# Side-chain replacements in a minibinder against an NYN domain-containing protein

## The starting design

The starting design was a 65-residue minibinder that laid two helices against a largely helical face of its target, an NYN domain-containing protein. All structures and outcomes described here were computed, and none was tested experimentally.

Target sequence: MQKVKKNNAYIDGANLHKGIGQLNWDFDYGKFRVWLREKYGVGQAYLFLGFISKYKALYTRLQEQGYTLVFKDITYDGKGKVKGNCDADIVVKVMKDAYEENFEQAILVSSDGDYASLVSFLLEKKKIQSVLSPALPQKCSILLKRTGVKISYLNDQKTILSGKPSDKKKKPPVRTKSHKGLSRGDGFSVQ

Starting binder sequence: NLSELVKFFLEFLKYYFKFLSEDFSDFFSDDPSDDFIDDASGSFSRFLKIVRKFFKVILKESSDQ

Computed backbone of the complex, before any changes:
């Protein structure tokens, strides 16, 4: 009898940040980590992002919430804009972990079609349970949908994943204008 | 077992190539020229990054043997 392995989540941090910035409610990373454990049996939640030193307090908070941060070097294009994506790093990490049998099934958190070949490969190996799309259904890549993988959309989980006010009340129904629009703080945006 | 690790990565790369060729067909249908050229260049660049990273993993595993 072999040991019972848990699932692993592989999270494209830039894709997640972009997608949750388009939701009409406050996404709570702490509740998301708990939900991953309870709903999907996630033991390791790898969050892939580029390192920017002035966000160290944010990174500490994410680690305390139970994420394992995986940093990649940020690259720049010939115009000086930040260029790069985490998809190659995620693909290689998932493939190595799958080969080493470090998880029962993967949970991929991204809406990006660049993962379609990885998803199809893992489906053939029966090593992926779901894709969780930060993007709304109409903005989730058709390439991912065509793989036949189960896709769940984070917008459908507002009741569980929203940071609610704790006092008695009811907020005015409004504007959620992007509660976080910007400040910085709670979000991170590096690819 | 190094040769099995290499086979595992090569099997994935075959899936990657398969999706590359099928997706080019779809992109031809949707948008003409400029977007296709940019998408193909970006897809090939991502492929090369994946291959280089697989080689790094293989080399590290080999040196640990």

The binder's first helix set F8, F12, Y15, Y16 and F19 along a strip running from target Y99 and M95, past F121, to S117 and A116. Its second helix brought I50, F54 and V57 against target A88, V91, V92 and K96. Salt bridges joined binder E11 to target K125, binder D26 to target R146, binder R46 to target D87 and D114, and binder K53 to target D89.

Each variant carried replacements in the binder and was compared with the parent sequence, meaning the best design up to that point.

## N1→I and F12→V

With N1→I and F12→V, the modelled interface deteriorated sharply. In the parent, N1 had made a backbone hydrogen bond to target Y99, and F12 had rested among target V91, M95, S117, L118 and F121. The variant could not be placed reliably, so its contacts were unknown. Valine is much shorter than phenylalanine and may have left this mostly hydrophobic patch uncovered, although the two replacements could not be judged separately. Neither was kept.

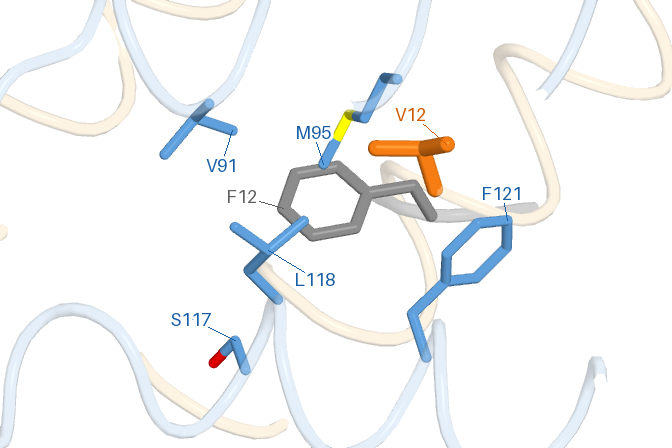
F12→V beside target V91, M95, S117, L118 and F121, with the old side chain in gray, the new one in orange and target residues in blue. Throughout, dashed lines are the polar contacts of just the one model drawn; some don't hold up in repeat predictions, and the text doesn't count them.

## R46→I and F54→Y

Pairing R46→I with F54→Y caused a large deterioration of the modelled interface. Both sites lay in the second helix, where R46 had paired with target D87 and D114 and F54 had touched target V92. No dependable binding arrangement emerged. Isoleucine removed a charge and introduced a β-branched side chain, while tyrosine added a hydroxyl at a nonpolar contact. Either could have contributed, and the parent stood.

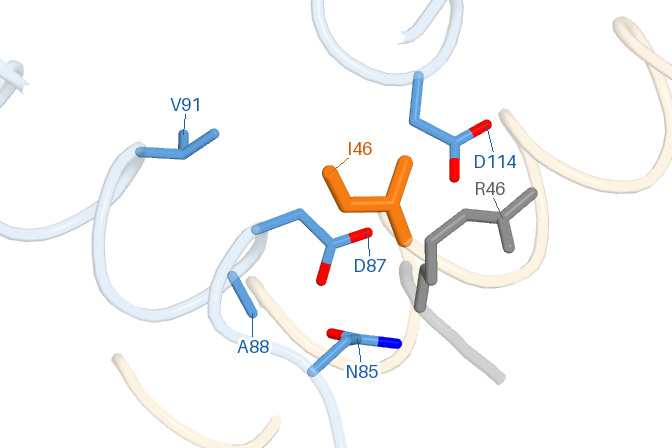
R46→I with target N85, D87, A88, V91 and D114.

## D23→W and V57→P

The modelled interface deteriorated on introducing D23→W and V57→P. D23, in the first helix, had only grazed target L143, and tryptophan found no lasting partner. P57 lost the contact that valine had made with target K96, and binder F54 came away from target V92. Proline lacks the amide hydrogen that a helix uses, so disturbance of the second helix was a plausible, though unisolated, cause. The pair was dropped.

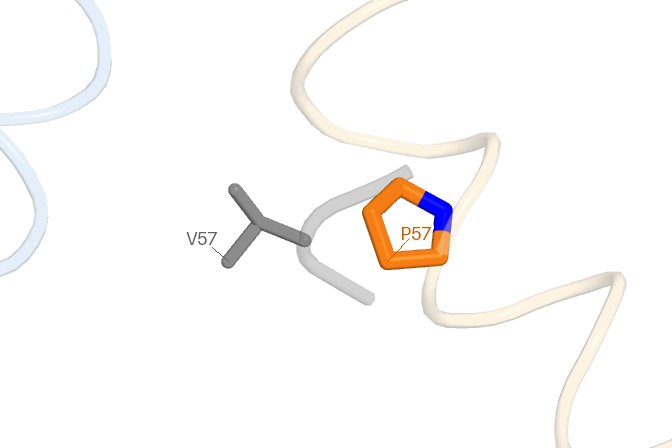
V57→P, with the old binder laid onto the new pose and no target residue near enough to be drawn.

## F8→H and F19→V

F8→H together with F19→V left the modelled interface essentially unchanged. H8 kept the ring's contacts with target M95, A98, Y99 and F121 and added a hydrogen bond to the M95 backbone. The smaller V19 still met target A116 and S117 but no longer reached S120, and binder L5 lost its backbone hydrogen bond to target Y99. Gains and losses may have cancelled, and the parent was retained.

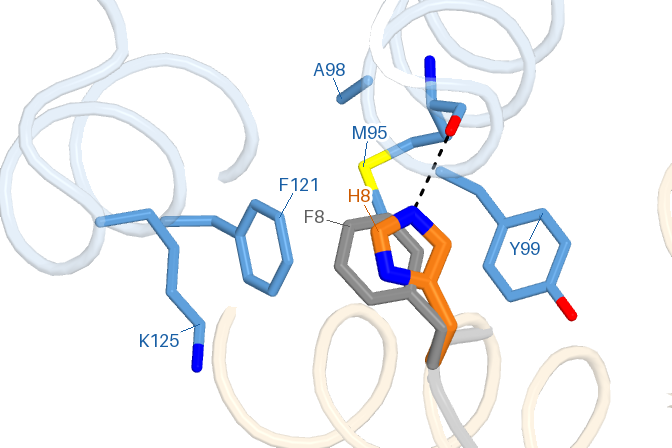
F8→H among target M95, A98, Y99, F121 and K125.

## E4→I and I50→D

Under E4→I and I50→D, the modelled interface deteriorated severely. E4, early in the first helix, had leaned against target Y99, while I50, in the second, had covered target A88 and V91. The variant's position on the target was uncertain. A carboxylate would be poorly solvated against those nonpolar side chains, making D50 the likelier cause on chemical grounds alone. Both replacements were discarded.

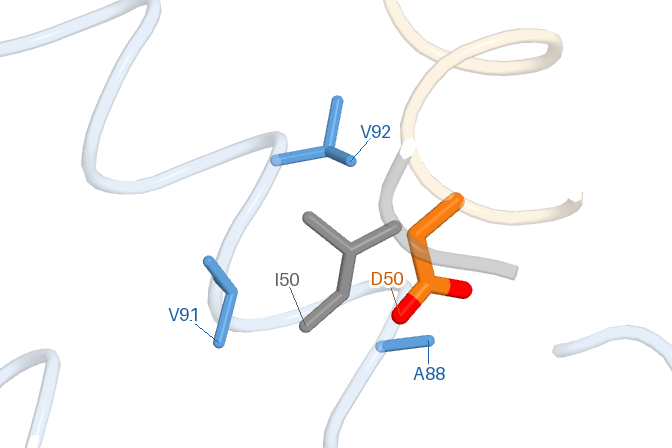
I50→D next to target A88, V91 and V92.

## N1→R and E11→Q

The combination of N1→R and E11→Q made the modelled interface deteriorate. E11, in the first helix, had touched target F121 and formed a salt bridge with target K125. Glutamine has a similar shape but cannot supply that charge pairing, and arginine added positive charge at the terminus that had met target Y99. Without a trustworthy pose, the loss could not be traced to either site, and the parent remained.

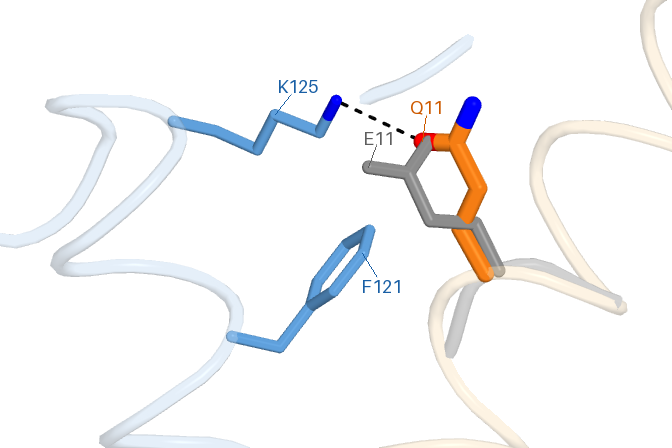
E11→Q near target F121 and K125.

## D23→L

D23→L alone improved the modelled interface. Aspartate had been at the very edge of contact with target L143, and leucine made no persistent contact of its own. Instead, binder F19, one turn away, gained target L143 and gave up target S120. The benefit may therefore have been indirect: leucine favors a helix more than aspartate does, and it removed a charge near a hydrophobic target residue. L23 entered the parent sequence.

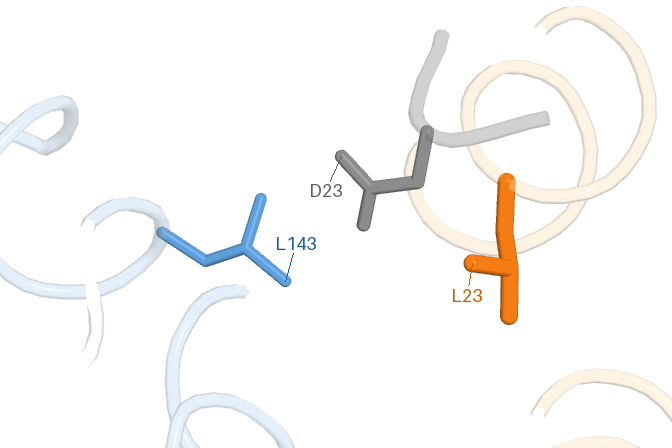
D23→L and target L143.

## R46→K

After R46→K, the modelled interface was about the same. Lysine preserved the salt bridges to target D87 and D114, though it lacked arginine's close packing against them. The guanidinium group thus appeared unnecessary here, but the exchange offered no advantage and was not adopted.

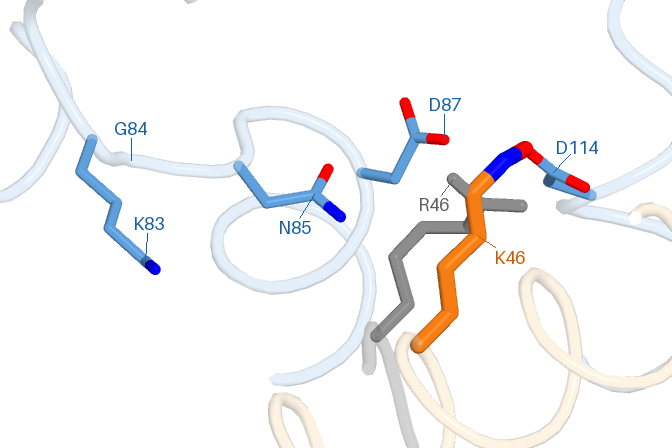
R46→K with target K83, G84, N85, D87 and D114.

## F12→K

The single replacement F12→K led to a steep deterioration of the modelled interface. It substituted a flexible, charged chain for the ring that had sat against target V91, M95, S117, L118 and F121, and the binder no longer had a well-defined placement. That patch offered no acidic partner, so lysine probably both lost hydrophobic packing and made burial costly. The parent kept F12.

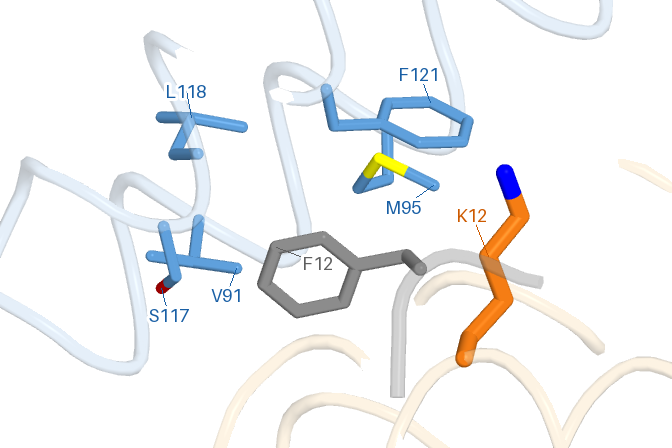
F12→K near target V91, M95, S117, L118 and F121, with the variant laid onto the earlier design's pose.

## F9→Y and R46→L

An improvement in the modelled interface followed F9→Y and R46→L. In the first helix, Y9 touched target M95 just as phenylalanine had. L46 gave up the salt bridges but stayed against target D87 and D114 and also reached target A88, suggesting that nonpolar packing could stand in for charge pairing. The earlier failure of R46→I with F54→Y was thus unlikely to reflect lost charge alone. Both replacements were carried forward, with their individual contributions unresolved.

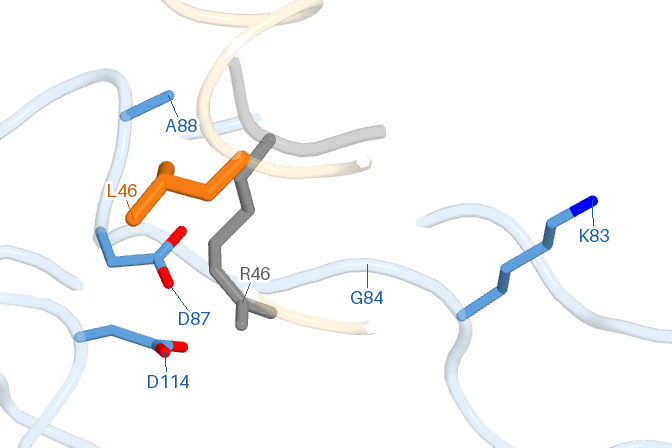
R46→L with target K83, G84, D87, A88 and D114.

## F12→L

With F12→L, the modelled interface deteriorated greatly. Leucine still touched target M95, L118 and F121 but lost V91 and S117. Elsewhere, binder L5 lost its hydrogen bond to target Y99, and binder I50 and F54 parted from target A88 and V92, respectively. New contacts formed between binder Y15 and target S117, binder F36 and target L143, and binder D39 and target S141, without making up the loss. This pattern suggested that the binder had shifted, and that position 12 needed phenylalanine's shape as well as its hydrophobicity. The replacement was rejected.

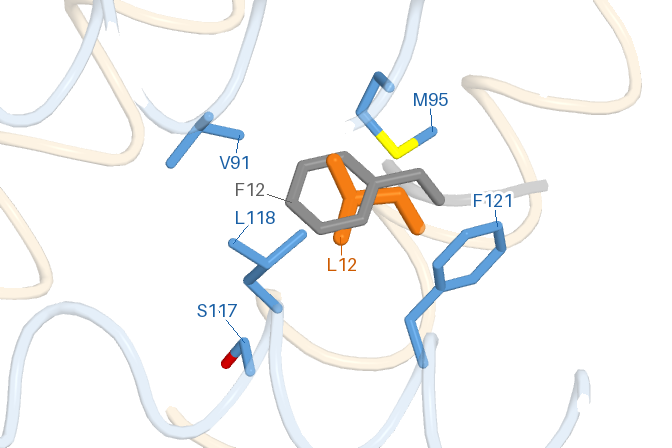
F12→L among target V91, M95, S117, L118 and F121.

## F12→W and K49→Y

Combining F12→W with K49→Y produced a major deterioration of the modelled interface. K49, in the second helix, had lain against target A88, and F12 had occupied the patch around target M95 and F121. No reliable complex was obtained. Tryptophan preserved aromatic character but may have been too large for that space, although an effect of Y49 could not be excluded. Neither replacement was retained.

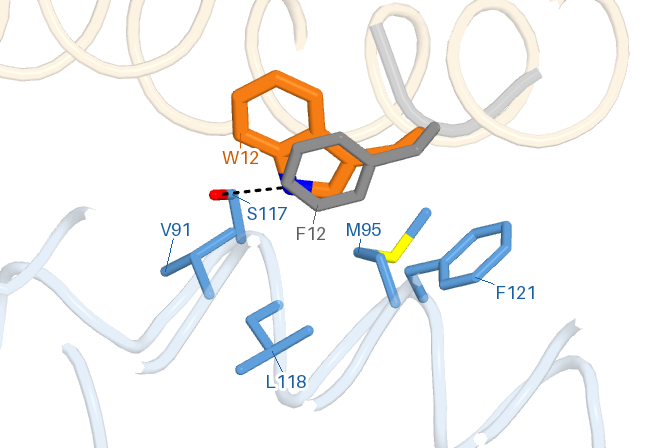
F12→W beside target V91, M95, S117, L118 and F121.

## F12→L and I50→R

The modelled interface deteriorated heavily when F12→L was joined by I50→R. Leucine at 12 had already been very damaging alone, but this variant also lacked a credible pose. Putting a long, charged side chain where isoleucine had covered target A88 and V91 may have added to the disruption, as suspected for aspartate at the same site. The parent was left as it was.

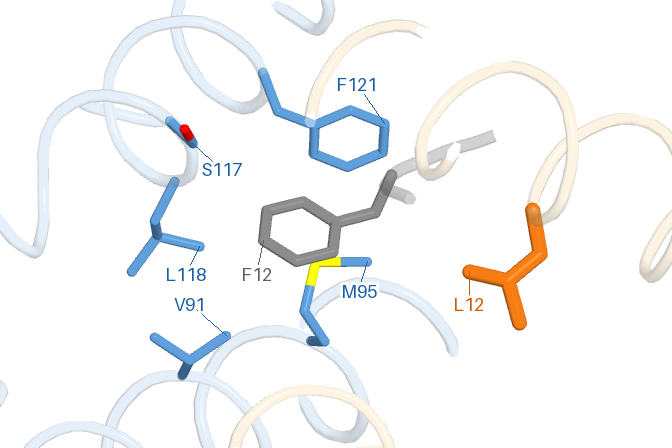
F12→L near target V91, M95, S117, L118 and F121, with the variant superposed on the earlier design's pose.

## Y15→H and G42→R

Y15→H and G42→R together improved the modelled interface. Y15 had lain against target S120, F121 and E124. The smaller histidine let go of E124, kept the other contacts, and formed hydrogen bonds to S120 and the F121 backbone. In the second helix, G42 had lacked a regular partner, whereas R42 formed a salt bridge with target D114, which had lost its pairing with position 46. Binder F19 also regained contact with target S117. Either replacement could have helped, and both joined the parent sequence.

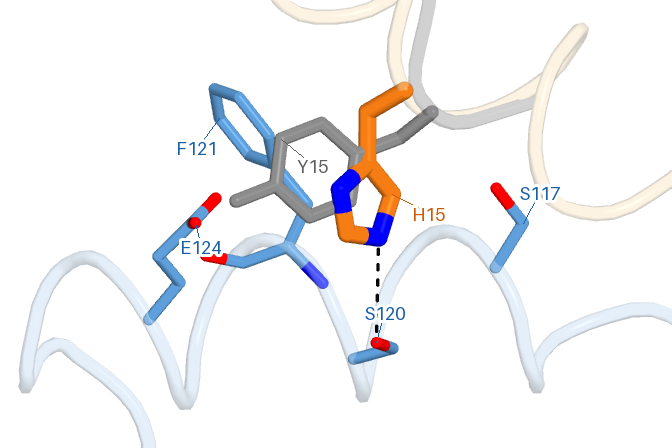
Y15→H with target S117, S120, F121 and E124.

## D39→A

D39→A made no appreciable difference to the modelled interface. Neither aspartate nor alanine at this second-helix position engaged the target consistently, so removing the charge apparently gained and lost little. The parent kept D39.

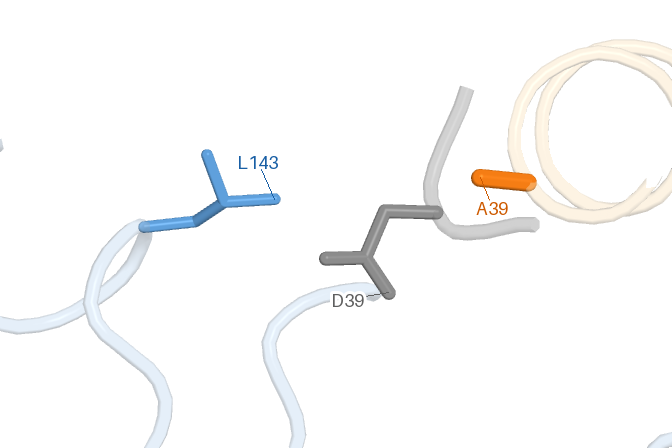
D39→A and target L143.

## The final design and what the target favors

The best design carried F9→Y, Y15→H, D23→L, G42→R and R46→L. Its modelled interface was greatly improved over the start and was predicted with confidence.

Final binder sequence: NLSELVKFYLEFLKHYFKFLSELFSDFFSDDPSDDFIDDASRSFSLFLKIVRKFFKVILKESSDQ

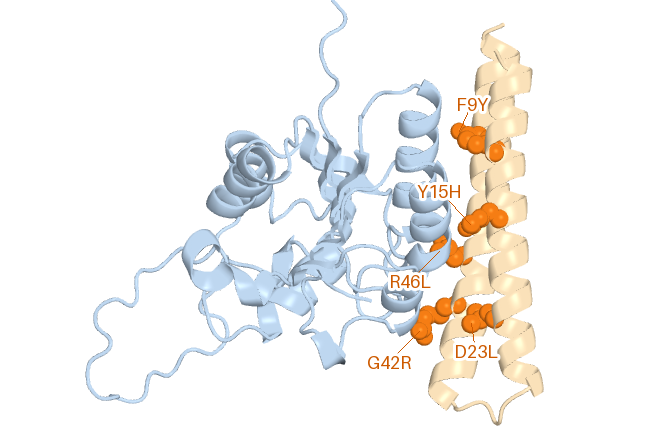
The final complex, with the target in pale blue, the binder in pale orange and side chains that differ from the start as orange spheres.

The predictions favored a hydrophobic center built on binder F12, set against target V91, M95, L118 and F121. Every variant that altered it fared much worse, including those with lysine or leucine alone. Around it, the favored design held rings at binder 8 and 9 against target M95, F19 against target A116 and S117, and nonpolar I50, F54 and V57 along target A88, V91, V92 and K96. Histidine at 8 with valine at 19 was tolerated.

Toward the edges, the predictions favored a hydrogen-bonding histidine at binder 15 by target S120, arginine at 42 by target D114, and leucine at 46 by target A88, although each arrived with a second replacement. Only leucine at 23 helped on its own, apparently indirectly. Complementary charges completed the rim, with binder E11, D26, K53 and E61 paired with target K125, R146, D89 and K96, respectively.

The clearest change to avoid was replacing F12. On weaker evidence from paired replacements, the predictions also disfavored a charge at 50, proline at 57, tyrosine at 54 and loss of the acidic side chain at 11.